User: What surface of the DUF4258 domain-containing protein from Chloroflexota does this 68-residue minibinder cover?

Target: MDIASILDLFKRAVRGRQLKISLHALEEALVEHITRPEIETAMLNAQLLEDYPDWWLGPSCLLYGQTEAGRDLHIVAFYSGLPVTIITVYEPYPPKWVTPTLRGGYRQ

Starting binder: NKKKKKEKKMAKRFLLYVARLALKHAKKNKKAKKVANFVIEEAMEQIDDMSAEEIIRLGTKILKVLLQ

The predicted pose of the binder on its target:
């Protein structure tokens, strides 16, 4: 799938209430105090950062979007179809992420 | 399996108890309450796909967030 089609799938999942959140993603959301509206808003304005079309569990990608309050979120999700399953969610921080779009060094 | 069905029934009751506690904490940490309610609602939607162990683990983590 091309990037535009992938992003359109995610927007359709949010608007159609076809967004499934994995247990692992729920545990991460608890730790980082991330709510469903925050995830949904970030997905609606997201850009694709990394594409994992050949991941053994299925085609997935890393999204970057912002909440209404300007909080930066990373969302990993499958894009094989509807419903869309969110694999994990977190707020990117150093050292792994120097900025929301720039991975940190491997020695960190 | 009758033993696993009983364990899952008890795990579900534990999660419902955690949900009731989340309602009682209305004035404590507002963000923690919102996240707890979100996670409880999502877990209930997929509860039949969760093991008793997964339900208990999630409920325990929710309690930890609410009691901080």
């Amino acid at each position: 799938m091309d990037i535009a089609s992938i992003l359109d799938l995610f927007k359709r999942a949010v608007r159609g209430r076809q967004l499934k959140i994995s247990l692992h993603a729920l545990e991460e959301a608890l730790v980082e105090h991330i709510t469903r509206p925050e995830i949904e808003t970030a997905m609606l304005n997201a850009q694709l950062l990394e594409d994992y079309p050949d991941w053994w569990l299925g085609p997935s990608c890393l999204l970057y979007g912002q909440t209404e309050a300007g909080r930066d979120l990373h969302i990993v999700a499958f894009y094989s179809g509807l419903p869309v399953t969110i694999i994990t969610v977190y707020e990117p921080y150093p050292p792994k992420w120097v900025t929301p779009t720039l991975r940190g060094g491997y020695r960190q | 399996n009758k033993k696993k069905k009983k364990e899952k029934k008890m795990a579900k009751r534990f999660l419902l108890y955690v949900a009731r506690l989340a309602l009682k904490h209305a004035k404590k940490n507002k963000k923690a309450k919102k996240v707890a309610n979100f996670v409880i609602e999502e877990a209930m939607e997929q509860i039949d796909d969760m093991s008793a162990e997964e339900i208990i683990r999630l409920g325990t983590k929710i309690l930890k967030v609410l009691l901080q």

Reply: The binder's second and third helices cover a target helix bearing Leu23, Leu26 and Leu30, the loop from His33 to Thr35, and Ile21 on a strand. The target's charged Glu27, Arg36 and Glu38 also take part. All structures and outcomes here are computed predictions, so real binding may differ. Each mutant makes swaps in the template, the best binder so far, and is compared with it.

User: Binder Phe38 touches target Ile21, Leu26, Thr35, Arg36 and Ile39, Glu54 meets target Leu23, and Lys61 pairs with target Glu27. Do p.Phe38Tyr, p.Glu54Gln and p.Lys61His strengthen binding?

Reply: No, predicted binding weakens sharply. No reliable pose emerges to explain it, though a mostly neutral histidine would probably give up the salt bridge.

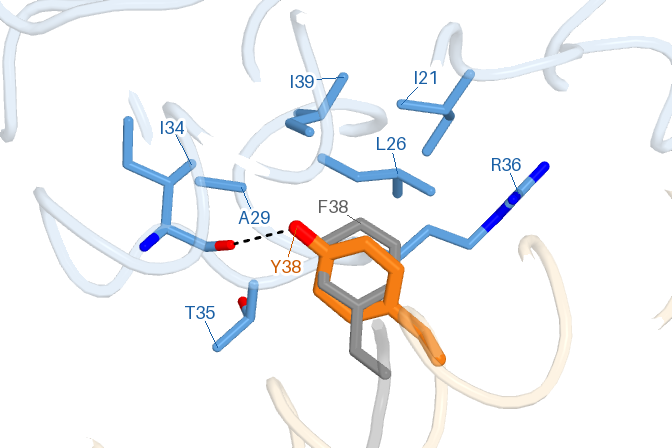
The p.Phe38Tyr swap, with the old side chain gray, the new one orange, and target residues including Ile21, Leu26 and Arg36 blue. Each close-up shows one of several predicted models, with close polar atoms joined by dashes; the discussion ignores those that don't recur across predictions.

User: Binder Lys31 hydrogen-bonds to the target's His33 backbone, touches His33 and Thr35, and pairs with Glu38 near Arg71. Would dropping p.Lys31Glu from my panel mean missing a better binder?

Reply: No, drop it; predicted binding declines. Glu31 only grazes target His33, and the binder's Phe38 and Val39 lose some packing. The reversed charge probably repels target Glu38.

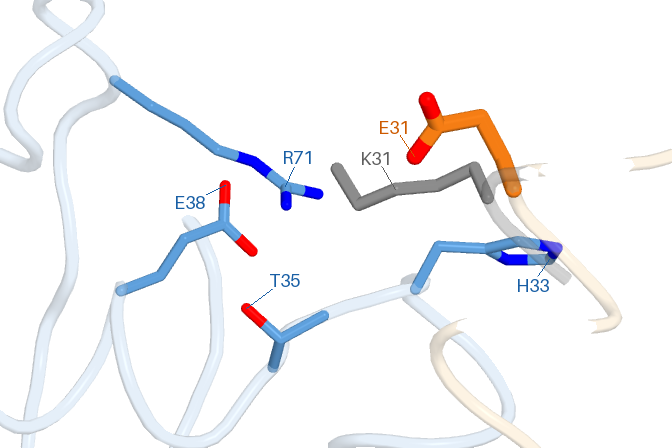
The p.Lys31Glu swap beside target His33, Thr35, Glu38 and Arg71.

User: Is p.Lys31Asn, a neutral replacement for that loop-binding lysine, worth synthesizing for tighter binding?

Reply: No, it is predicted to bind worse. Asn31 makes no lasting target contact. Avoiding repulsion seems insufficient: lysine's reach and positive charge probably both matter.

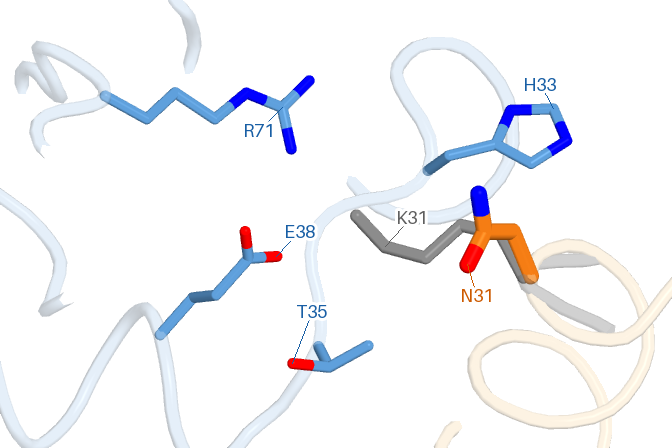
The p.Lys31Asn swap beside target His33, Thr35 and Glu38.

User: Binder Ala32 grazes target His33, Ala36 has no stable contact, and Phe38 sits between target Ile21 and Thr35. Do p.Ala32Ile, p.Ala36Val and p.Phe38Tyr improve on the template?

Reply: No, modelled binding weakens. Ile32 rests on target His33, Val36 brushes target Leu30, and Tyr38 hydrogen-bonds to the target's Ile34 backbone but leaves Ile39. Binder Lys31 and Glu42 also lose packing, so the added bulk may disturb the fit.

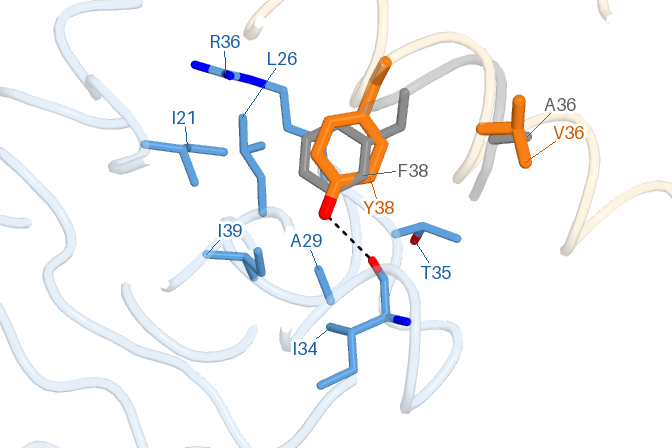
The p.Phe38Tyr and p.Ala36Val swaps with target Leu26, Ile34 and Ile39.

User: Binder Ala32 skims target His33, Glu42 touches target Ile21 and Leu26 while pairing with Arg36, and Ile62 meets target Leu30. Would I miss a better binder by skipping p.Ala32Trp, p.Glu42Lys and p.Ile62Arg?

Reply: No, expected binding falls steeply. The binder's placement is uncertain, but Lys42 could repel target Arg36, and Arg62 puts charge where a hydrophobic contact was.

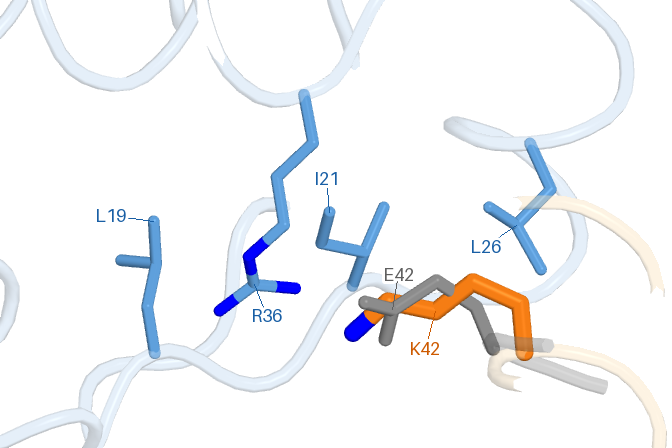
The p.Glu42Lys swap, overlaid on the template's pose, with target Ile21, Leu26 and Arg36.

User: Binder Glu42 pairs with target Arg36, Ala43 grazes target Leu26, and Glu54 touches target Leu23. Is a mutant with p.Glu42Lys, p.Ala43Asp and p.Glu54Lys worth making?

Reply: No, it is predicted to bind far worse, with no dependable pose. Repulsion from target Arg36 is again plausible, as is a cost for placing aspartate beside a leucine.

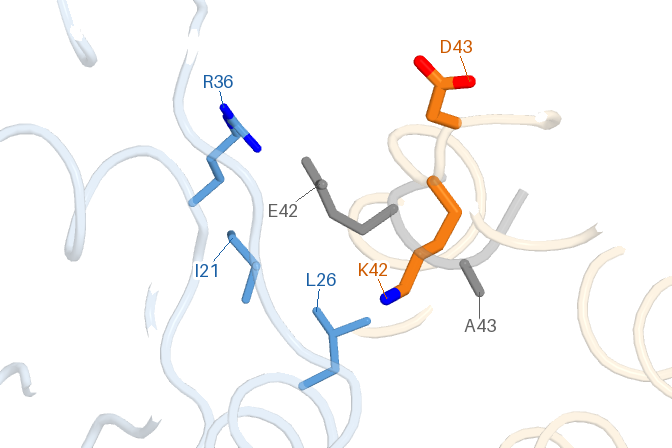
The p.Glu42Lys and p.Ala43Asp swaps, overlaid on the template's pose, near target Leu26 and Arg36.

User: Binder Val35 contacts target Leu30 and His33, Glu42 bridges to target Arg36, and Met50 lies against target Leu23. Do p.Val35Ala, p.Glu42Leu and p.Met50Asp tighten binding?

Reply: No, computed binding is much weaker. The new contacts are unclear, though the swaps remove hydrophobic surface at binder positions 35 and 50 and a charge partner at 42.

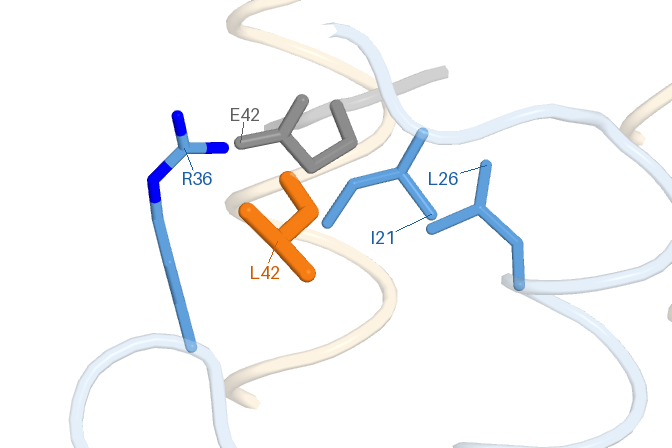
The p.Glu42Leu swap with target Ile21, Leu26 and Arg36.

User: Binder Lys31 holds the target loop, Asp49 brushes target Lys20, and Leu58 meets target Leu23. I'm tempted to drop p.Lys31His, p.Asp49Ser and p.Leu58Glu. Would I lose a better binder?

Reply: No, predicted binding declines greatly. Without a trustworthy pose, I can only suggest that histidine lacks lysine's reach and glutamate suits the leucine patch poorly.

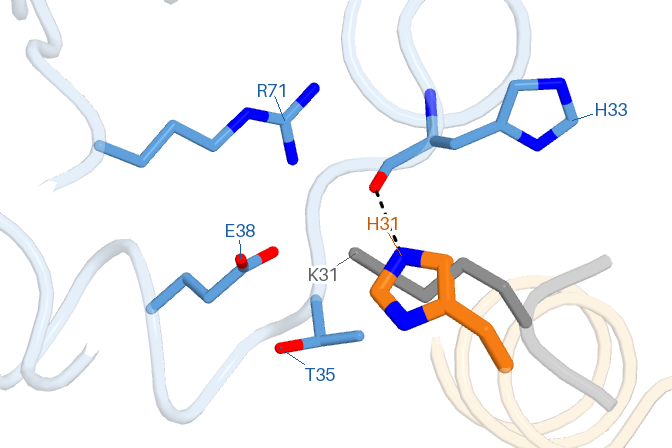
The p.Lys31His swap near target His33, Thr35 and Glu38.

User: Binder Phe38 reaches the target's hydrophobic Ile21, Leu26 and Ile39. Does p.Phe38Gln alone merit synthesis?

Reply: No, it is expected to bind far worse. Gln38 touches target Thr35 and hydrogen-bonds to the Arg36 backbone, but leaves those hydrophobic residues. Binder Lys34 gains packing while Val39 and Glu42 lose some. A hydrogen bond apparently cannot repay the loss of the ring.

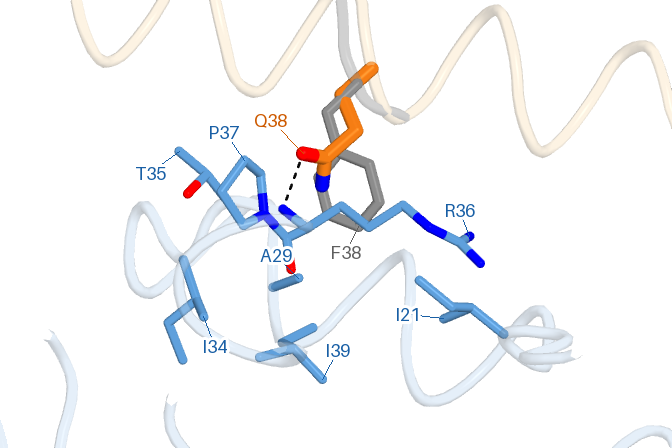
The p.Phe38Gln swap among target Ile21, Thr35, Arg36 and Ile39.

User: Does p.Phe38Leu, replacing the same ring against target Ile21 and Leu26, bring stronger binding?

Reply: No, predicted binding weakens drastically, and no pose is convincing. Leucine is hydrophobic too, so the site probably needs phenylalanine's size and flat shape.

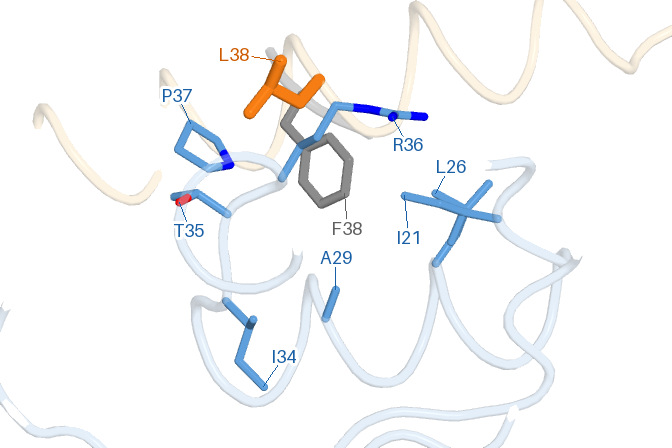
The p.Phe38Leu swap among target Ile21, Leu26 and Arg36.

User: Binder Lys31 and Val35 both touch target His33, and Phe38 spans target Ile21 to Thr35. Would omitting p.Lys31His, p.Val35Thr and p.Phe38Met cost me a better binder?

Reply: No, modelled binding is far poorer. His31 keeps the backbone hydrogen bond without the salt bridge, Thr35 keeps valine's partners, and Met38 reaches only target Thr35 and Arg36. Lost charge pairing and lost packing may both contribute.

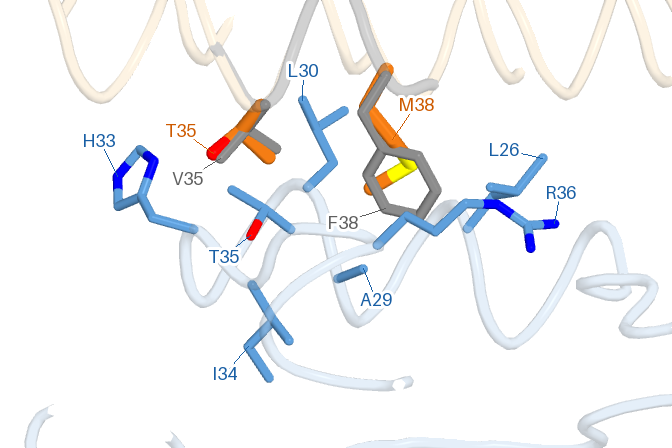
The p.Phe38Met and p.Val35Thr swaps with target Leu30, His33, Thr35 and Arg36.

User: Binder Lys31 pairs with target Glu38, Arg57 pairs with target Glu27, and Leu58 touches target Leu23. Should I synthesize the mutant with p.Lys31Val, p.Arg57Lys and p.Leu58Asn?

Reply: No, its predicted binding is much worse, and its placement unresolved. Lys57 could preserve its salt bridge, but valine cannot form one, and asparagine is a poor substitute for leucine's hydrophobic surface.

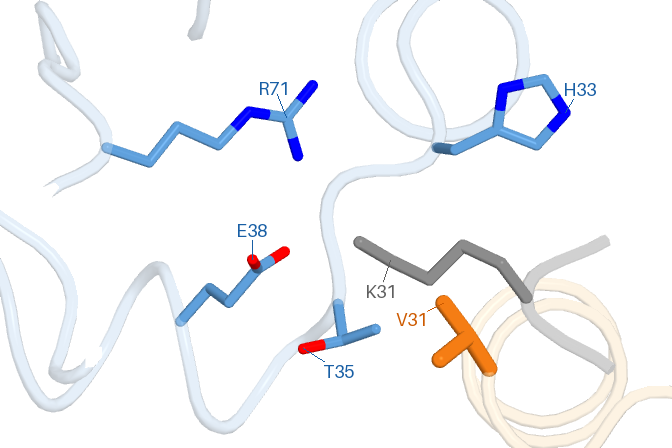
The p.Lys31Val swap near target His33, Thr35 and Glu38.

User: Binder Val35, Phe38 and Leu58 rest against target Leu30, Leu26 and Leu23, respectively. Do p.Val35Leu, p.Phe38Met and p.Leu58Phe strengthen binding?

Reply: No, computed binding drops sharply. Leu35 moves from target Leu30 toward the loop, Met38 misses target Ile39, and Phe58 spreads over target Leu23, Leu26 and Glu27. Binder Leu66 replaces Ile62 against target Leu30, and Glu54 loses target Leu23. The rearranged packing presumably fits less well.

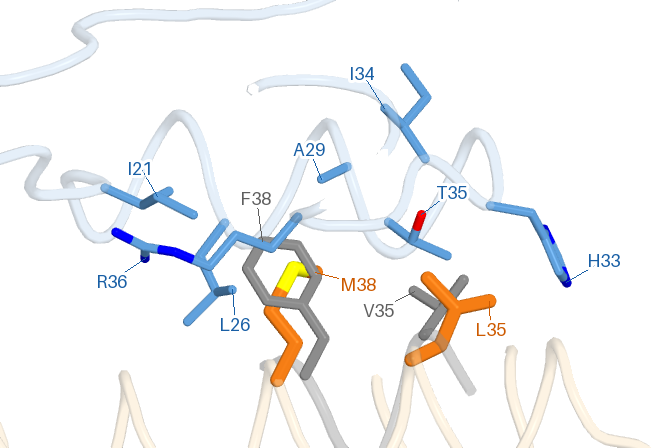
The p.Phe38Met and p.Val35Leu swaps with target Ile21, Leu26, His33 and Thr35.

User: Binder Ala32 grazes target His33, while Glu42 and Lys61 pair with target Arg36 and Glu27. Would discarding p.Ala32Tyr, p.Glu42Met and p.Lys61Arg mean missing an improvement?

Reply: No, expected binding is far weaker. Tyr32 finds no stable partner, Met42 lies against target Ile21, Leu26, Thr35 and Arg36 without a salt bridge, and Arg61 still pairs with target Glu27. The binder shifts, gaining some packing but breaking Lys31's hydrogen bond and salt bridge. Those polar losses may outweigh the gains.

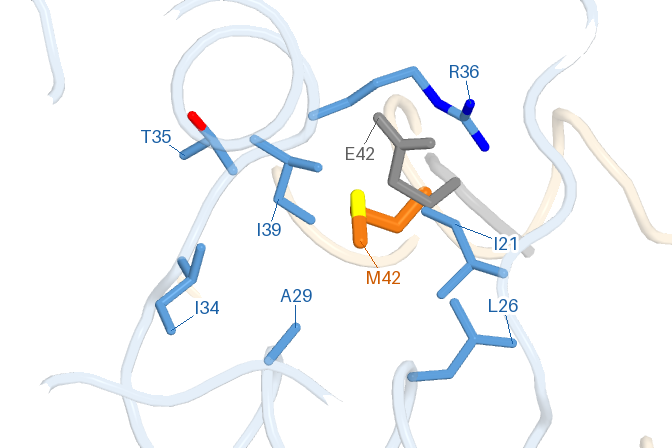
The p.Glu42Met swap, with the template overlaid on the new pose, near target Ile21, Leu26 and Arg36.

User: Binder Val35 touches target Leu30, and Phe38 and Glu42 share target Ile21, Leu26 and Arg36. Is combining p.Val35Leu, p.Phe38Met and p.Glu42Phe worthwhile?

Reply: No, the prediction is much worse binding, with no settled pose. A ring at binder position 42 apparently does not make up for losing the original ring and salt bridge.

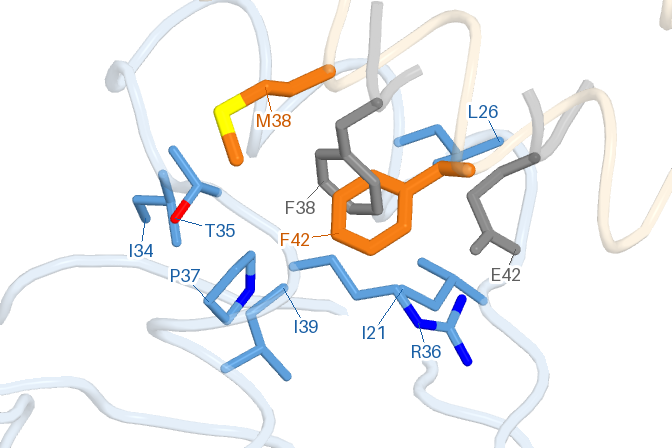
The p.Phe38Met and p.Glu42Phe swaps with target Ile21, Leu26 and Arg36.

User: The binder's own Leu23, in its first helix, and Ile47, in its second, lack stable target contacts, while Asp49 brushes target Lys20. Do p.Leu23Lys, p.Ile47Val and p.Asp49Glu bring stronger binding?

Reply: No, predicted binding roughly matches the template, which stays unchanged. The longer Glu49 forms a salt bridge with target Lys20, and the other two remain off the interface. Competition from water may leave that bridge with little net value.

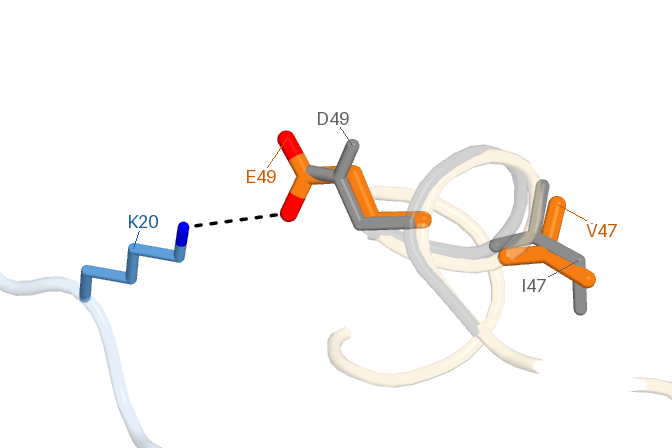
The p.Asp49Glu and p.Ile47Val swaps with target Lys20.

User: Binder Met50, in the loop between the second and third helices, touches target Leu23. Would dropping p.Met50Tyr mean missing a better binder?

Reply: Yes, keep it; predicted binding improves, and this mutant becomes the template. Tyr50 also rests on target Leu23. No new partner explains the gain, but a broad, rigid ring may cover that leucine better than flexible methionine.

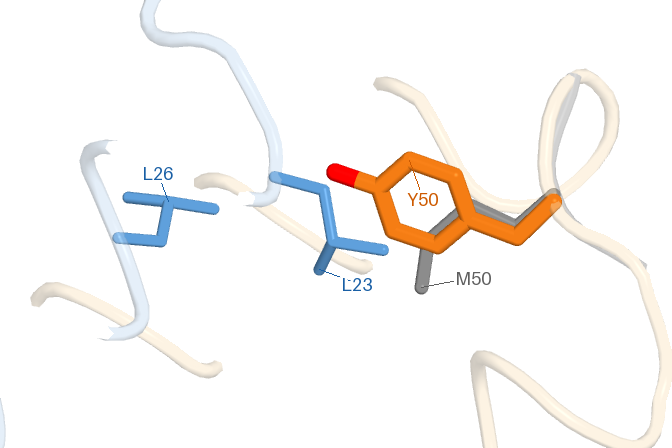
The p.Met50Tyr swap beside target Leu23 and Leu26.

User: In this template, loop residue Ser51 has no lasting target contact, Lys61 touches and pairs with target Glu27, and Val65 meets target Leu30. Is adding p.Ser51Asp, p.Lys61Met and p.Val65Leu worth a synthesis?

Reply: Yes, likely so: modelled binding is stronger, and all three carry forward. Asp51 stays off the interface, Met61 lies against target Glu27 and Leu30, and Leu65 now meets target His33. Wider packing by the third helix may outweigh the lost salt bridge, though no swap can be credited separately.

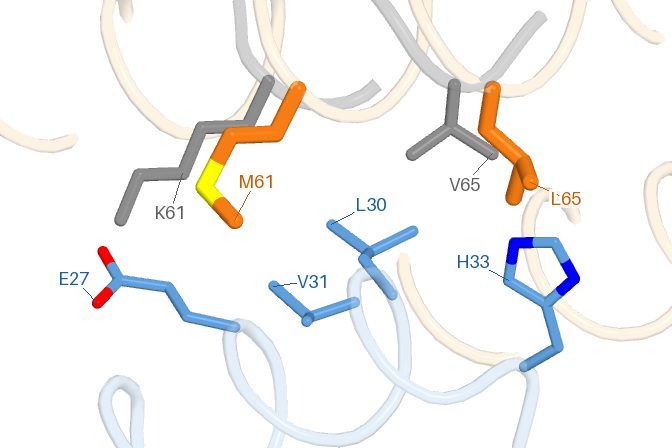
The p.Lys61Met and p.Val65Leu swaps with target Glu27, Leu30 and His33.

User: Which design comes out best overall?

Reply: The predictions favor the starting binder with p.Met50Tyr, p.Ser51Asp, p.Lys61Met and p.Val65Leu, and its interface is modelled with confidence.

Final binder: NKKKKKEKKMAKRFLLYVARLALKHAKKNKKAKKVANFVIEEAMEQIDDYDAEEIIRLGTMILKLLLQ

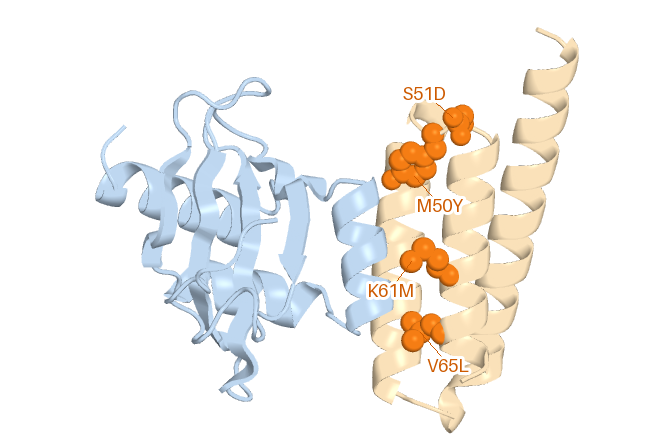
The whole final complex, with the target pale blue, the binder pale orange, and side chains that differ from the start as orange spheres.

User: What does this target want from a binder?

Reply: On the binder's second helix, the predictions favor phenylalanine at 38, against target Ile21, Leu26 and Ile39, and a long, positive lysine at 31, reaching the target's His33 backbone and Glu38. Single swaps support both. Glutamate at 42, paired with target Arg36, and compact valine at 35 also look preferable, though that evidence comes only from combined swaps.

Around the target's leucines, the favored binder offers Tyr50, supported by its own swap, alongside hydrophobic Val39, Leu58 and Ile62. Met61 and Leu65 are favored as a group with Asp51, while Arg57 keeps a salt bridge to target Glu27.

The predictions argue against shortening or reversing the charge of binder Lys31, or giving up the Phe38 ring. More tentatively, they disfavor a positive charge facing target Arg36, and polar replacements for the hydrophobic side chains covering target Leu23 and Leu30.